# Side-chain swaps in a minibinder for a plant RNA polymerase subunit

The target is a DNA-directed RNA polymerase subunit from Mesangiospermae.

Target sequence: MVFFEVEMQWNVLISPTELDAKGLLLQKAIIVRLMEEFASRKASKEHGYYVAVTSLNSIGEGKVRGLTGDVLFPVTFSCLTQKPAKGEILQGSVEKILKHGIFLKSGPMESIFLPEKMMKDYHYVAGENPVFLNDKHSKLEKDTIVRFKVLGFKWLEYDRQFQLLATLAGDFLGPI

Starting binder sequence: PSPRQRRVDRQVEGAKGYTLDQALDLFFDFWSMFRRGEISEDNLARFYDVLYDAMEREARARQ

In silico complex, binder last:
Amino acid sequence: MVFFEVEMQWNVLISPTELDAKGLLLQKAIIVRLMEEFASRKASKEHGYYVAVTSLNSIGEGKVRGLTGDVLFPVTFSCLTQKPAKGEILQGSVEKILKHGIFLKSGPMESIFLPEKMMKDYHYVAGENPVFLNDKHSKLEKDTIVRFKVLGFKWLEYDRQFQLLATLAGDFLGPI
Amino acid sequence: PSPRQRRVDRQVEGAKGYTLDQALDLFFDFWSMFRRGEISEDNLARFYDVLYDAMEREARARQ
Repeated sequence: MVFFEVEMQWNVLISPTELDAKGLLLQKAIIVRLMEEFASRKASKEHGYYVAVTSLNSIGEGKVRGLTGDVLFPVTFSCLTQKPAKGEILQGSVEKILKHGIFLKSGPMESIFLPEKMMKDYHYVAGENPVFLNDKHSKLEKDTIVRFKVLGFKWLEYDRQFQLLATLAGDFLGPI
Repeated sequence: PSPRQRRVDRQVEGAKGYTLDQALDLFFDFWSMFRRGEISEDNLARFYDVLYDAMEREARARQ
């Protein structure tokens, strides 16, 4: 994963109860709300997956909204983000096994496909719990941890996440 | 074969000889369709050969 530190400006809505919460500072409330928003958005095409707020750079003047009394703050902050990189080696777990390949999960990346042709000497074995086997009795089954190389990736707007294509072609790749 | 199957077959045939980058772009478009249920797993798999062939050509060119 390639990491970036980026500066962003978001409008953050804070409720009166959060402002009046005993012992809770405004900066703390804003950081909590930003981290909630990171979890909700998950990623962006431009910046990748949101990891953490690294600094609050400014908190602008709050504007009270309507009858709710919520306050909208323009917040400039820096955060850490991460993107997949072509050719990098990652570890993931087998999530789903299909006739023609395996879906993997690796950290925030839930859309990783490993085609059968990219597994080298593995072949599909059907059944109630399908697996891929090789001649050395190694198997790829659900929850197996797999070391793989990223062949490529693309932002999928429909899912608002990156799709990754994996390969086991290369040294020291496969189940661990 | 259905009209959808014939369209897939034409796109696979038209993509033979693609560079690895071109083949990846095409594959991800069809992966998106597969995830939406617009094409079958078997249809998606027809693009694996395009990807594999492009990988093999690129590997030979590096020798």

All structures and outcomes here come from computation, not laboratory measurement.

## Ala45Gly

Binder Ala45, in helix 3, rests against target His100. The swap to glycine is predicted to render the binder neither more nor less potent, so the starting design remains the running best. Gly45 only grazes His100. Elsewhere, contacts with target Lys86, Leu151 and Gly152 give way to new ones with Lys154 and Asp159, and these changes may offset one another.

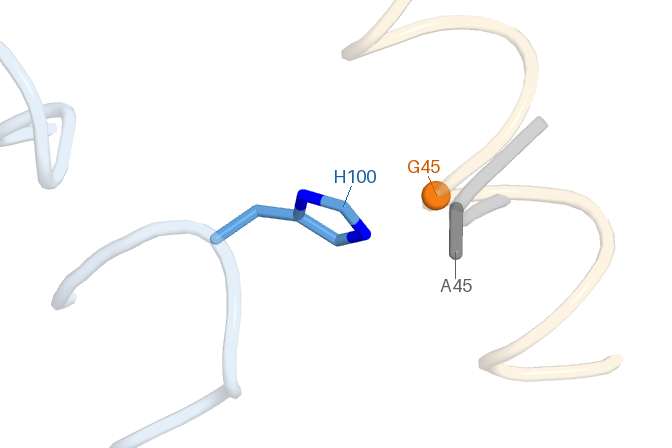
Ala45Gly beside target His100, with the old binder overlaid on the new pose, the old side chain gray, the new one orange and the target blue. Only one of the repeated predictions is pictured each time, with dashes for its possible hydrogen bonds; the description keeps to bonds found in a majority of the models.

## Tyr48Val

Binder Tyr48, in helix 3, lies against target His100, Phe113 and Pro115. In this model, valine appears to leave the binder far better at binding, and the swap is carried forward. Of those partners, Val48 keeps only Pro115. The tyrosine ring may be too bulky to let the helix settle comfortably.

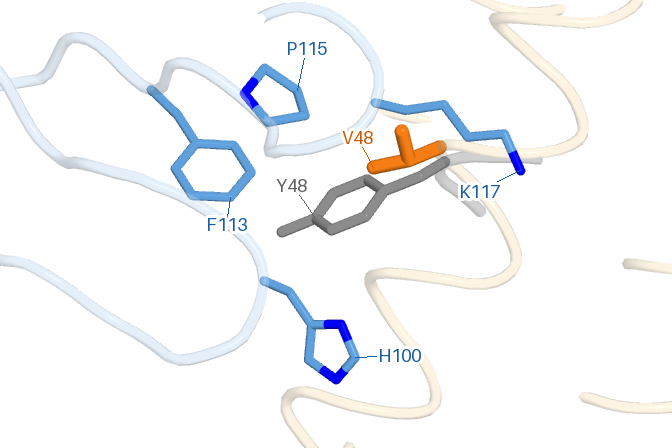
Tyr48Val with target His100, Phe113, Pro115 and Lys117.

## Asp29Val/Asp42Glu

Binder Asp29, in helix 2, forms a salt bridge with target Lys154, while Asp42, in helix 3, hydrogen-bonds to target His100. Together, the swaps yield a looser predicted binder than the running best and are dropped. The binder shifts: Val29 meets target Leu156 and Tyr158, and Glu42 finds no stable partner. Losing either polar interaction could contribute.

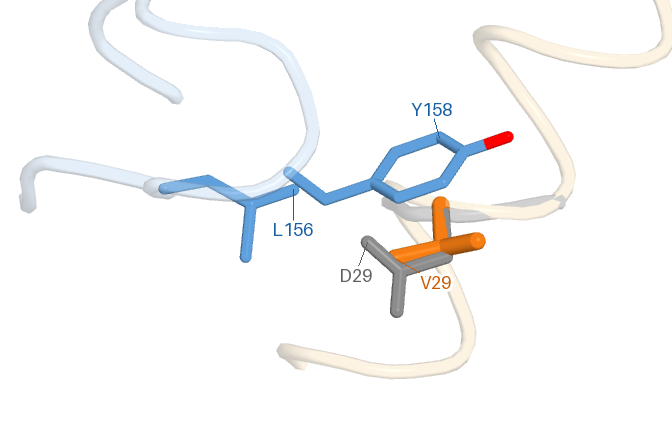
Asp29Val near target Leu156 and Tyr158, with the old binder overlaid on the new pose.

## Phe28Gln

Binder Phe28, in helix 2, covers the target strand segments Gly152–Lys154 and Gln163–Leu165. With glutamine here, the variant is predicted to bind far more loosely and is discarded. It cannot be placed reliably on the target, suggesting that a flexible amide is a poor substitute for a broad, nonpolar ring.

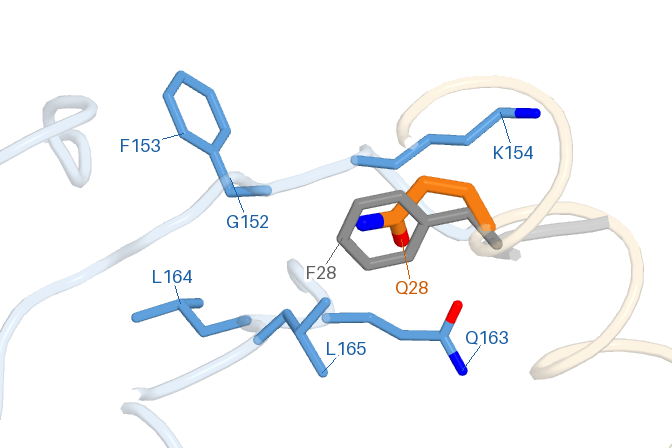
Phe28Gln overlaid on the earlier pose, beside target Gly152–Lys154 and Gln163–Leu165.

## Arg35Gln

Binder Arg35, in helix 2, hydrogen-bonds to target Ser111, touches Leu156 and pairs with Asp159. Glutamine renders the binder about equally potent in the prediction, so the running best stands. Gln35 hydrogen-bonds to target Gln163, which may compensate for the lost interactions.

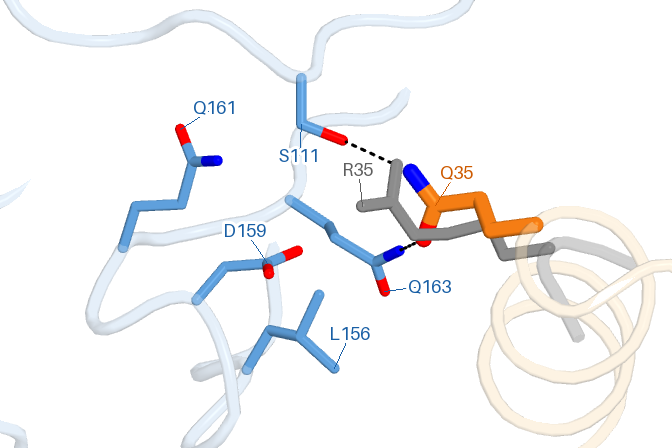
Arg35Gln with target Ser111, Leu156, Asp159, Gln161 and Gln163.

## Phe28Ser/Ala45Gln

Binder Phe28 spans the target strands around Phe153 and Leu164, and binder Ala45 touches target His100. In this model, serine and glutamine at these respective positions appear to leave binding far worse, and neither is kept. No dependable arrangement emerges. Losing the ring probably matters, given Phe28Gln, but the effect of Gln45 cannot be separated.

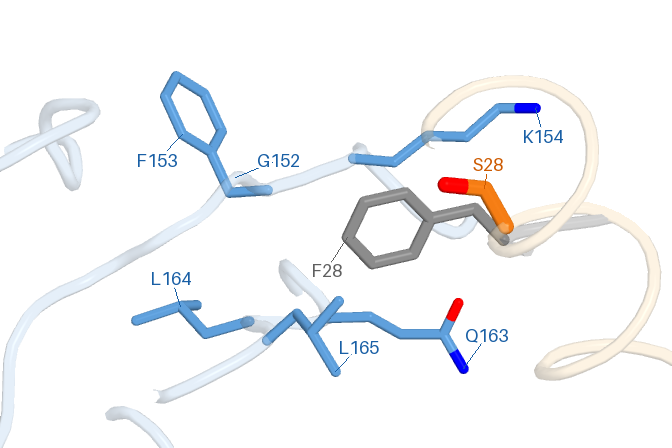
Phe28Ser overlaid on the earlier pose, beside target Gly152–Lys154 and Gln163–Leu165.

## Phe28Trp/Trp31Val

Binder Phe28 lies across the target strands, and Trp31, a helical turn away, contacts target Phe103, Ser111–Phe113, Gln163 and Leu164. Applied together, the swaps yield a looser predicted binder and are set aside. Trp28 retains the phenylalanine's partners, whereas Val31 reaches only Gln163, and binder Asp29 loses its salt bridge. Extra bulk at 28, reduced coverage at 31, or both could be responsible.

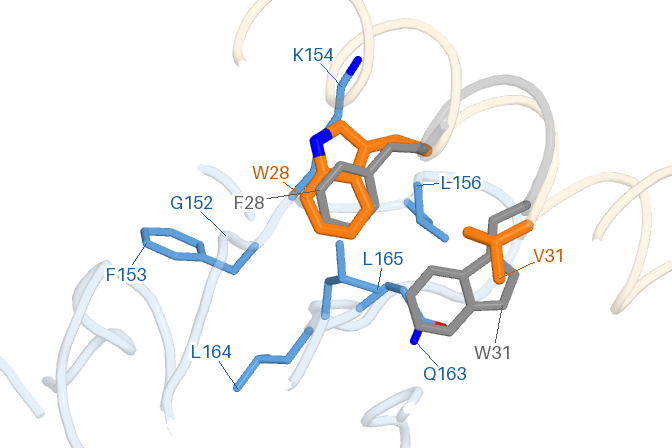
Phe28Trp/Trp31Val with target Gly152–Lys154, Leu156 and Gln163–Leu165.

## Ser32Ala/Phe34Ile

In binder helix 2, Ser32 brushes target Leu156 and Gln163, and Phe34 lightly touches target Leu98 and Phe103. The double variant is expected to bind far more loosely and is dropped. Ala32 rests on Leu156, Ile34 has no lasting contact, and binder Glu41 loses its hydrogen bonds to the target backbone at Lys99 and His100. The original residues may help position the binder against that loop.

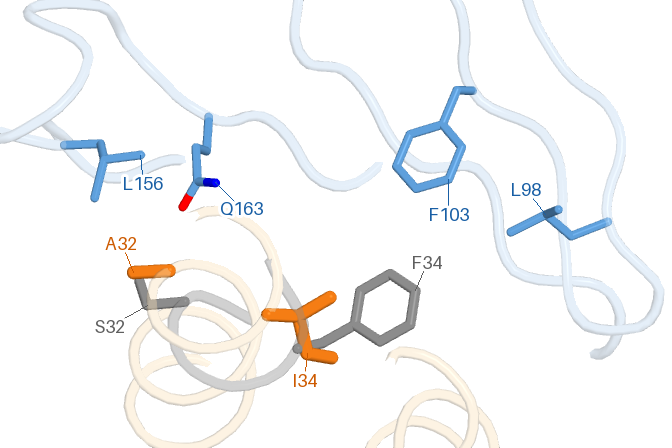
Ser32Ala/Phe34Ile with target Leu98, Phe103, Leu156 and Gln163.

## Phe27Trp/Phe28Trp

Binder Phe27 contacts target Phe113 and Leu165, next to where Phe28 meets the target strands. Changing both to tryptophan is predicted to render the binder far less potent, so both phenylalanines stay. The variant has no reliable placement. Adjacent, larger rings may overcrowd this face of helix 2.

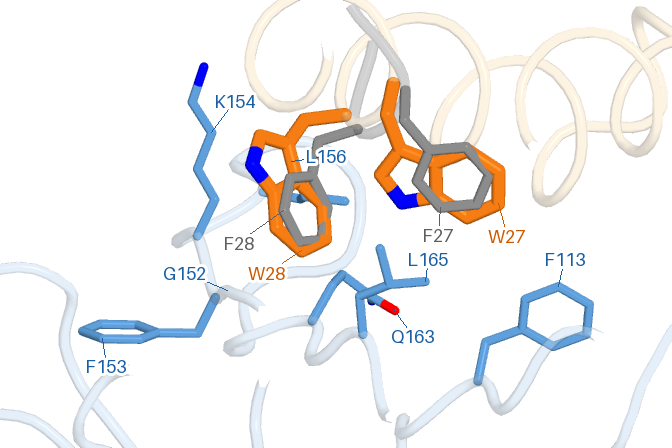
Phe27Trp/Phe28Trp with target Phe113, Gly152–Lys154, Leu156, Gln163 and Leu165.

## Leu51Val

Binder Leu51, in helix 3, sits against target Met118 and Leu165. In this model, valine appears to leave the binder far better at binding, and it joins Val48 in the running best. Val51 touches the same residues, so the contacts do not explain the gain. A shorter hydrophobic side chain may simply fit more easily.

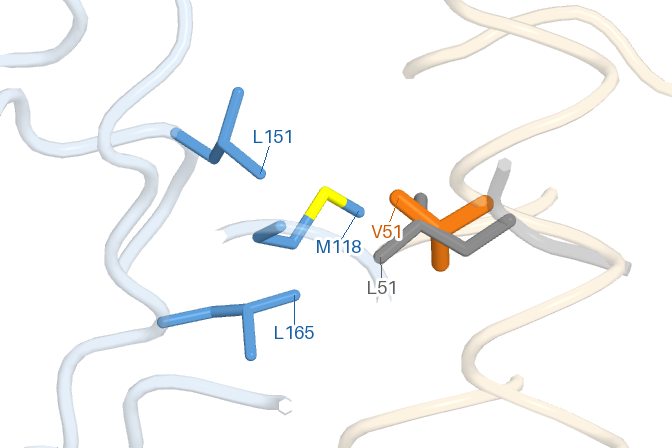
Leu51Val with target Met118, Leu151 and Leu165.

## Leu24Ile/Met55Leu

Binder Leu24, in helix 2, touches target Gly152, and Met55, in helix 3, meets target Met118 and Leu151. The swaps yield predicted binding comparable to the running best and are not adopted. Ile24 adds Leu151, while Leu55 keeps the methionine's partners. This patch seems to accept similarly sized nonpolar groups.

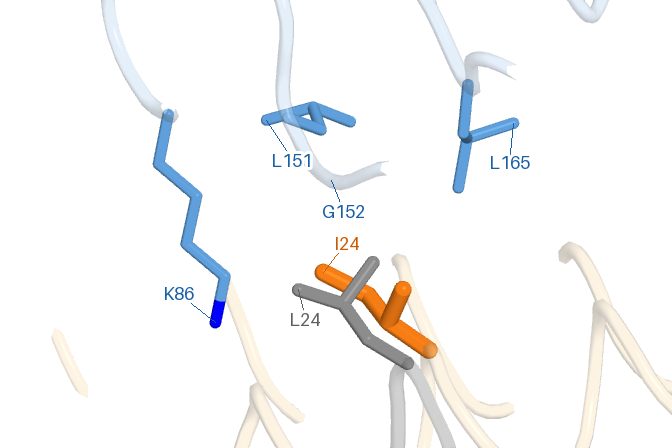
Leu24Ile with target Lys86, Leu151, Gly152 and Leu165.

## Asp21Gln/Phe28Glu

Binder Asp21, in helix 2, forms a salt bridge with target Lys86, and Phe28 covers the target strands. With glutamine at 21 and glutamate at 28, computed binding is far looser, and the variant is discarded. Its position on the target is uncertain. Burying a carboxylate in place of the ring is probably costly, and losing the charge at 21 may also matter.

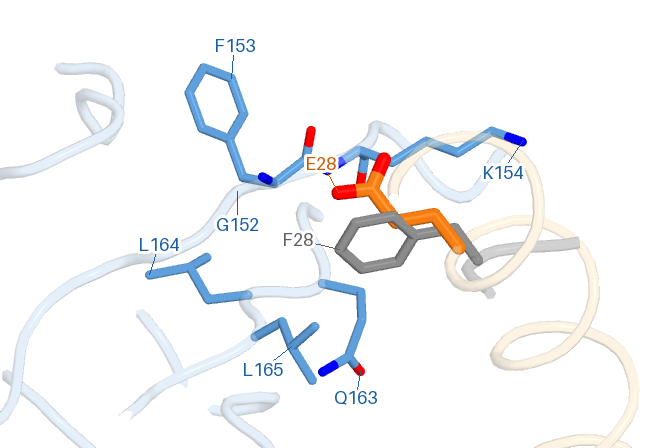
Phe28Glu with target Gly152–Lys154 and Gln163–Leu165.

## Phe28Lys/Glu41Thr

Binder Phe28 rests on the target strands. Glu41, in helix 3, lies along target Leu98–His100 and hydrogen-bonds to the backbone of Lys99 and His100. The swaps are predicted to render the binder far less potent, and neither is retained. No trustworthy complex results. Positive charge may suit position 28 no better than negative charge, although Thr41 could share the blame.

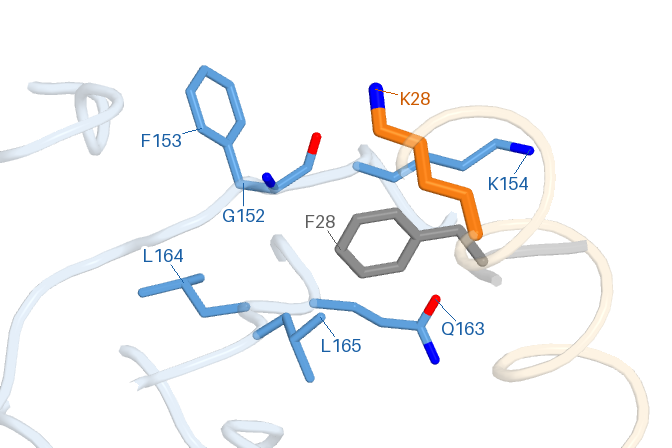
Phe28Lys overlaid on the earlier pose, beside target Gly152–Lys154 and Gln163–Leu165.

## Ala45His/Asp49Trp

In binder helix 3, Ala45 touches target His100 and Asp49 pairs with target Lys117. In this model, the two swaps appear to leave binding far worse, and both are dropped. His45 and Trp49 contact the same respective partners, but the salt bridge is gone. Added bulk and lost charge pairing are both plausible causes.

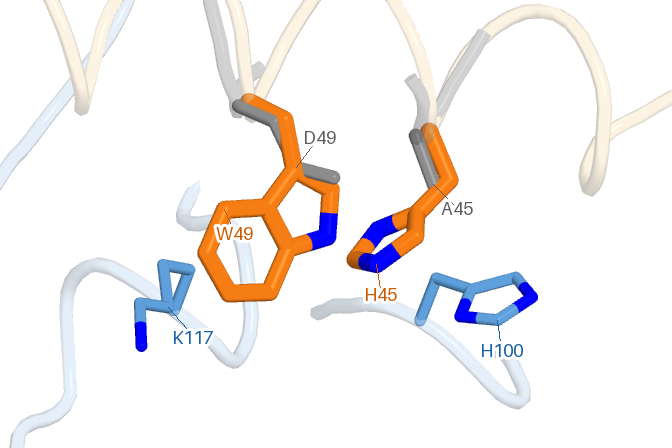
Ala45His/Asp49Trp with target His100 and Lys117.

## Arg35Asn

In the running best, binder Arg35 forms a salt bridge with target Asp159. Asparagine yields a roughly equivalent predicted binder, so arginine stays. Asn35 merely skims target Gln163. Together with Arg35Gln, this suggests that the salt bridge adds little, perhaps because water competes for the charged groups.

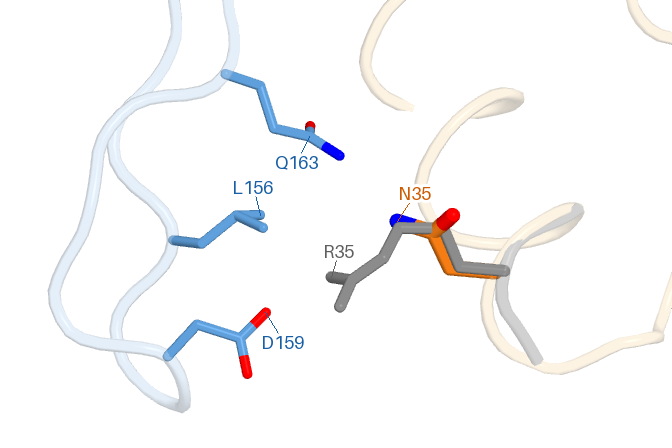
Arg35Asn with target Leu156, Asp159 and Gln163.

## Asp25Glu/Trp31Leu

In binder helix 2, Asp25 has no persistent target contact, while Trp31 meets target Phe103, Ser111–Phe113, Gln163 and Leu164. The variant is expected to bind much like the running best and is not kept. Glu25 forms a salt bridge with target Lys154, Leu31 retains Phe103, Phe113 and Gln163, and binder Leu44 also reaches Phe113. Leucine may cover enough of this patch, or the new contacts may offset a loss.

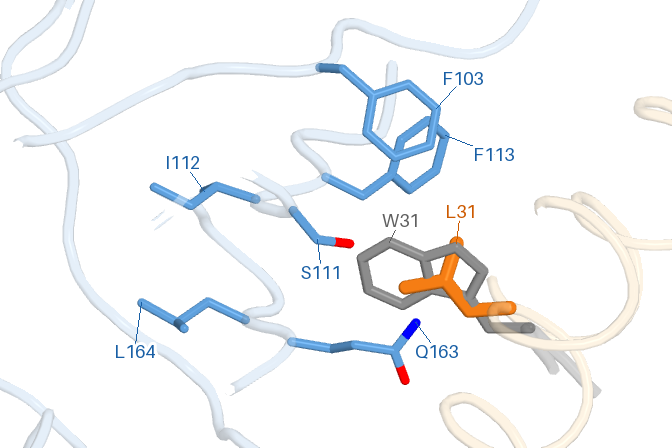
Trp31Leu with target Phe103, Ser111–Phe113, Gln163 and Leu164.

## Asp42Thr

Binder Asp42 hydrogen-bonds to His100 in a target loop. Threonine is predicted to render the binder neither more nor less potent, leaving the running best unchanged. Thr42 leans against His100 instead, so that hydrogen bond seems replaceable.

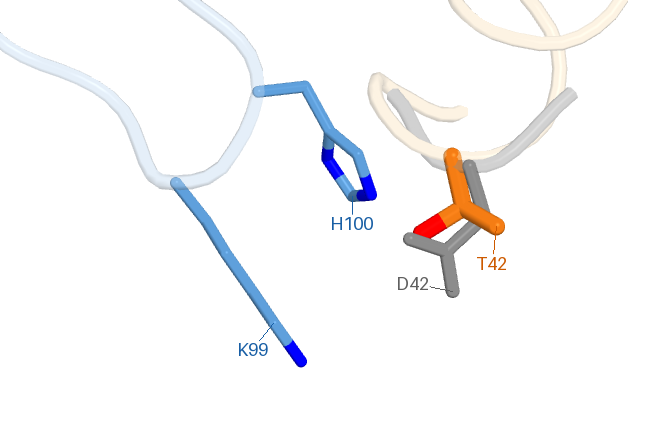
Asp42Thr with target Lys99 and His100.

## Trp31Leu/Phe47Gly

Binder Trp31 covers the target patch around Phe103 and Phe113, while Phe47, in helix 3, makes no consistent target contact. In this model, the pair of swaps appears to leave the binder better at binding, and both are carried forward. Leu31 touches target Phe103 and Gln163, and Gly47 still has no stable partner. Binder Asp25 gains a salt bridge to target Lys154, Ser32 a hydrogen bond to target Gln163, and Arg35 packing against target Ser111. Less bulk may let the helices adjust, but neither swap can be credited alone.

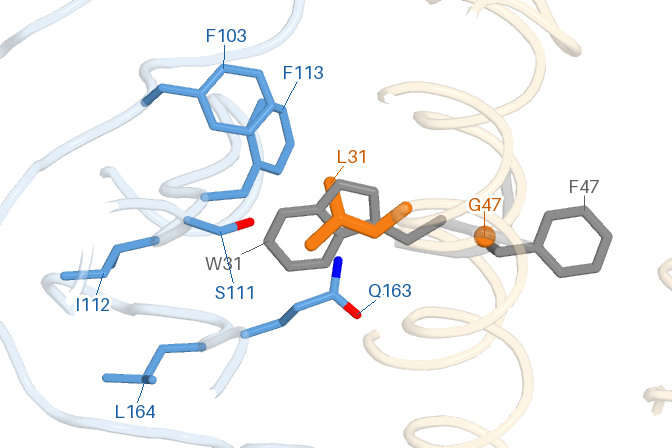
Trp31Leu/Phe47Gly with target Phe103, Ser111–Phe113, Gln163 and Leu164.

## Phe28Ile

Binder Phe28 still spans target Gly152–Lys154 and Gln163–Leu165. Isoleucine yields a far looser predicted binder and is rejected. Ile28 picks up target Leu156 but loses Gly152, Leu164 and Leu165, and the newly gained polar contacts of binder Asp25 and Ser32 disappear. Hydrophobicity alone seems insufficient: the flat shape and reach of the ring probably matter too.

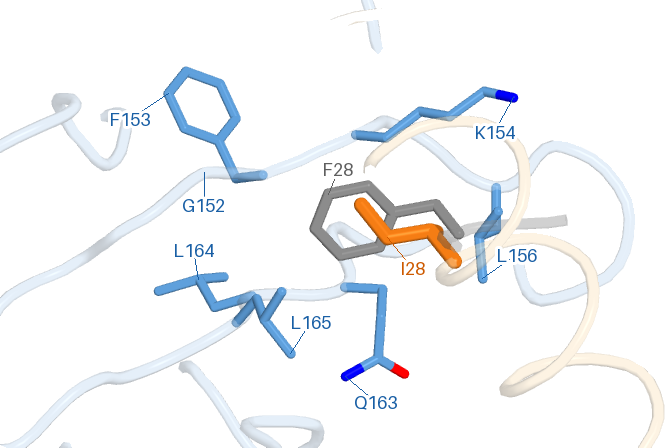
Phe28Ile with target Gly152–Lys154, Leu156 and Gln163–Leu165.

## Trp31Leu/Phe47Gly/Tyr48Val/Leu51Val

The best design overall carries these four swaps. It is predicted to bind far better than the starting design, and its interface is modelled with confidence.

Final binder sequence: PSPRQRRVDRQVEGAKGYTLDQALDLFFDFLSMFRRGEISEDNLARGVDVVYDAMEREARARQ

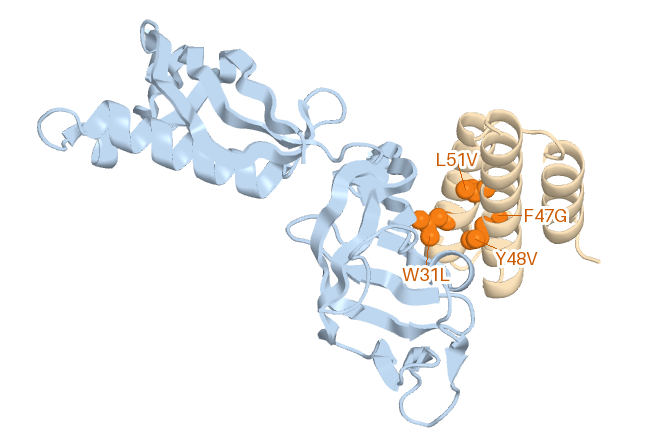
The final complex, with the target pale blue, the binder pale orange and side chains that differ from the start as orange spheres.

## What the predictions favor

Binder helices 2 and 3 carry the interface, and the clearest preference is for phenylalanine at 28, across the target strands. Glutamine and isoleucine each sharply weaken predicted binding, and every paired swap involving this position also fares worse. Around it, the predictions favor compact hydrophobic residues: valine at 48 against target Pro115 and valine at 51 against target Leu165. Leucine serves at 31, with a gain when paired with glycine at 47, while 24 and 55 tolerate conservative nonpolar swaps.

The favored design also keeps binder Glu41 against the target's Lys99–His100 backbone, and acidic side chains facing target Lys86, Lys117 and Lys154, although no variant isolates their contributions. Binder position 35 accepts neutral amides, 42 accepts threonine and 45 accepts glycine.

Besides replacing Phe28, the predictions argue against tryptophans at both 27 and 28, bulky residues at both 45 and 49, and the pairs Ser32Ala/Phe34Ile and Asp29Val/Asp42Glu. They favor a well-seated phenyl ring on helix 2, supported by small nonpolar side chains on helix 3.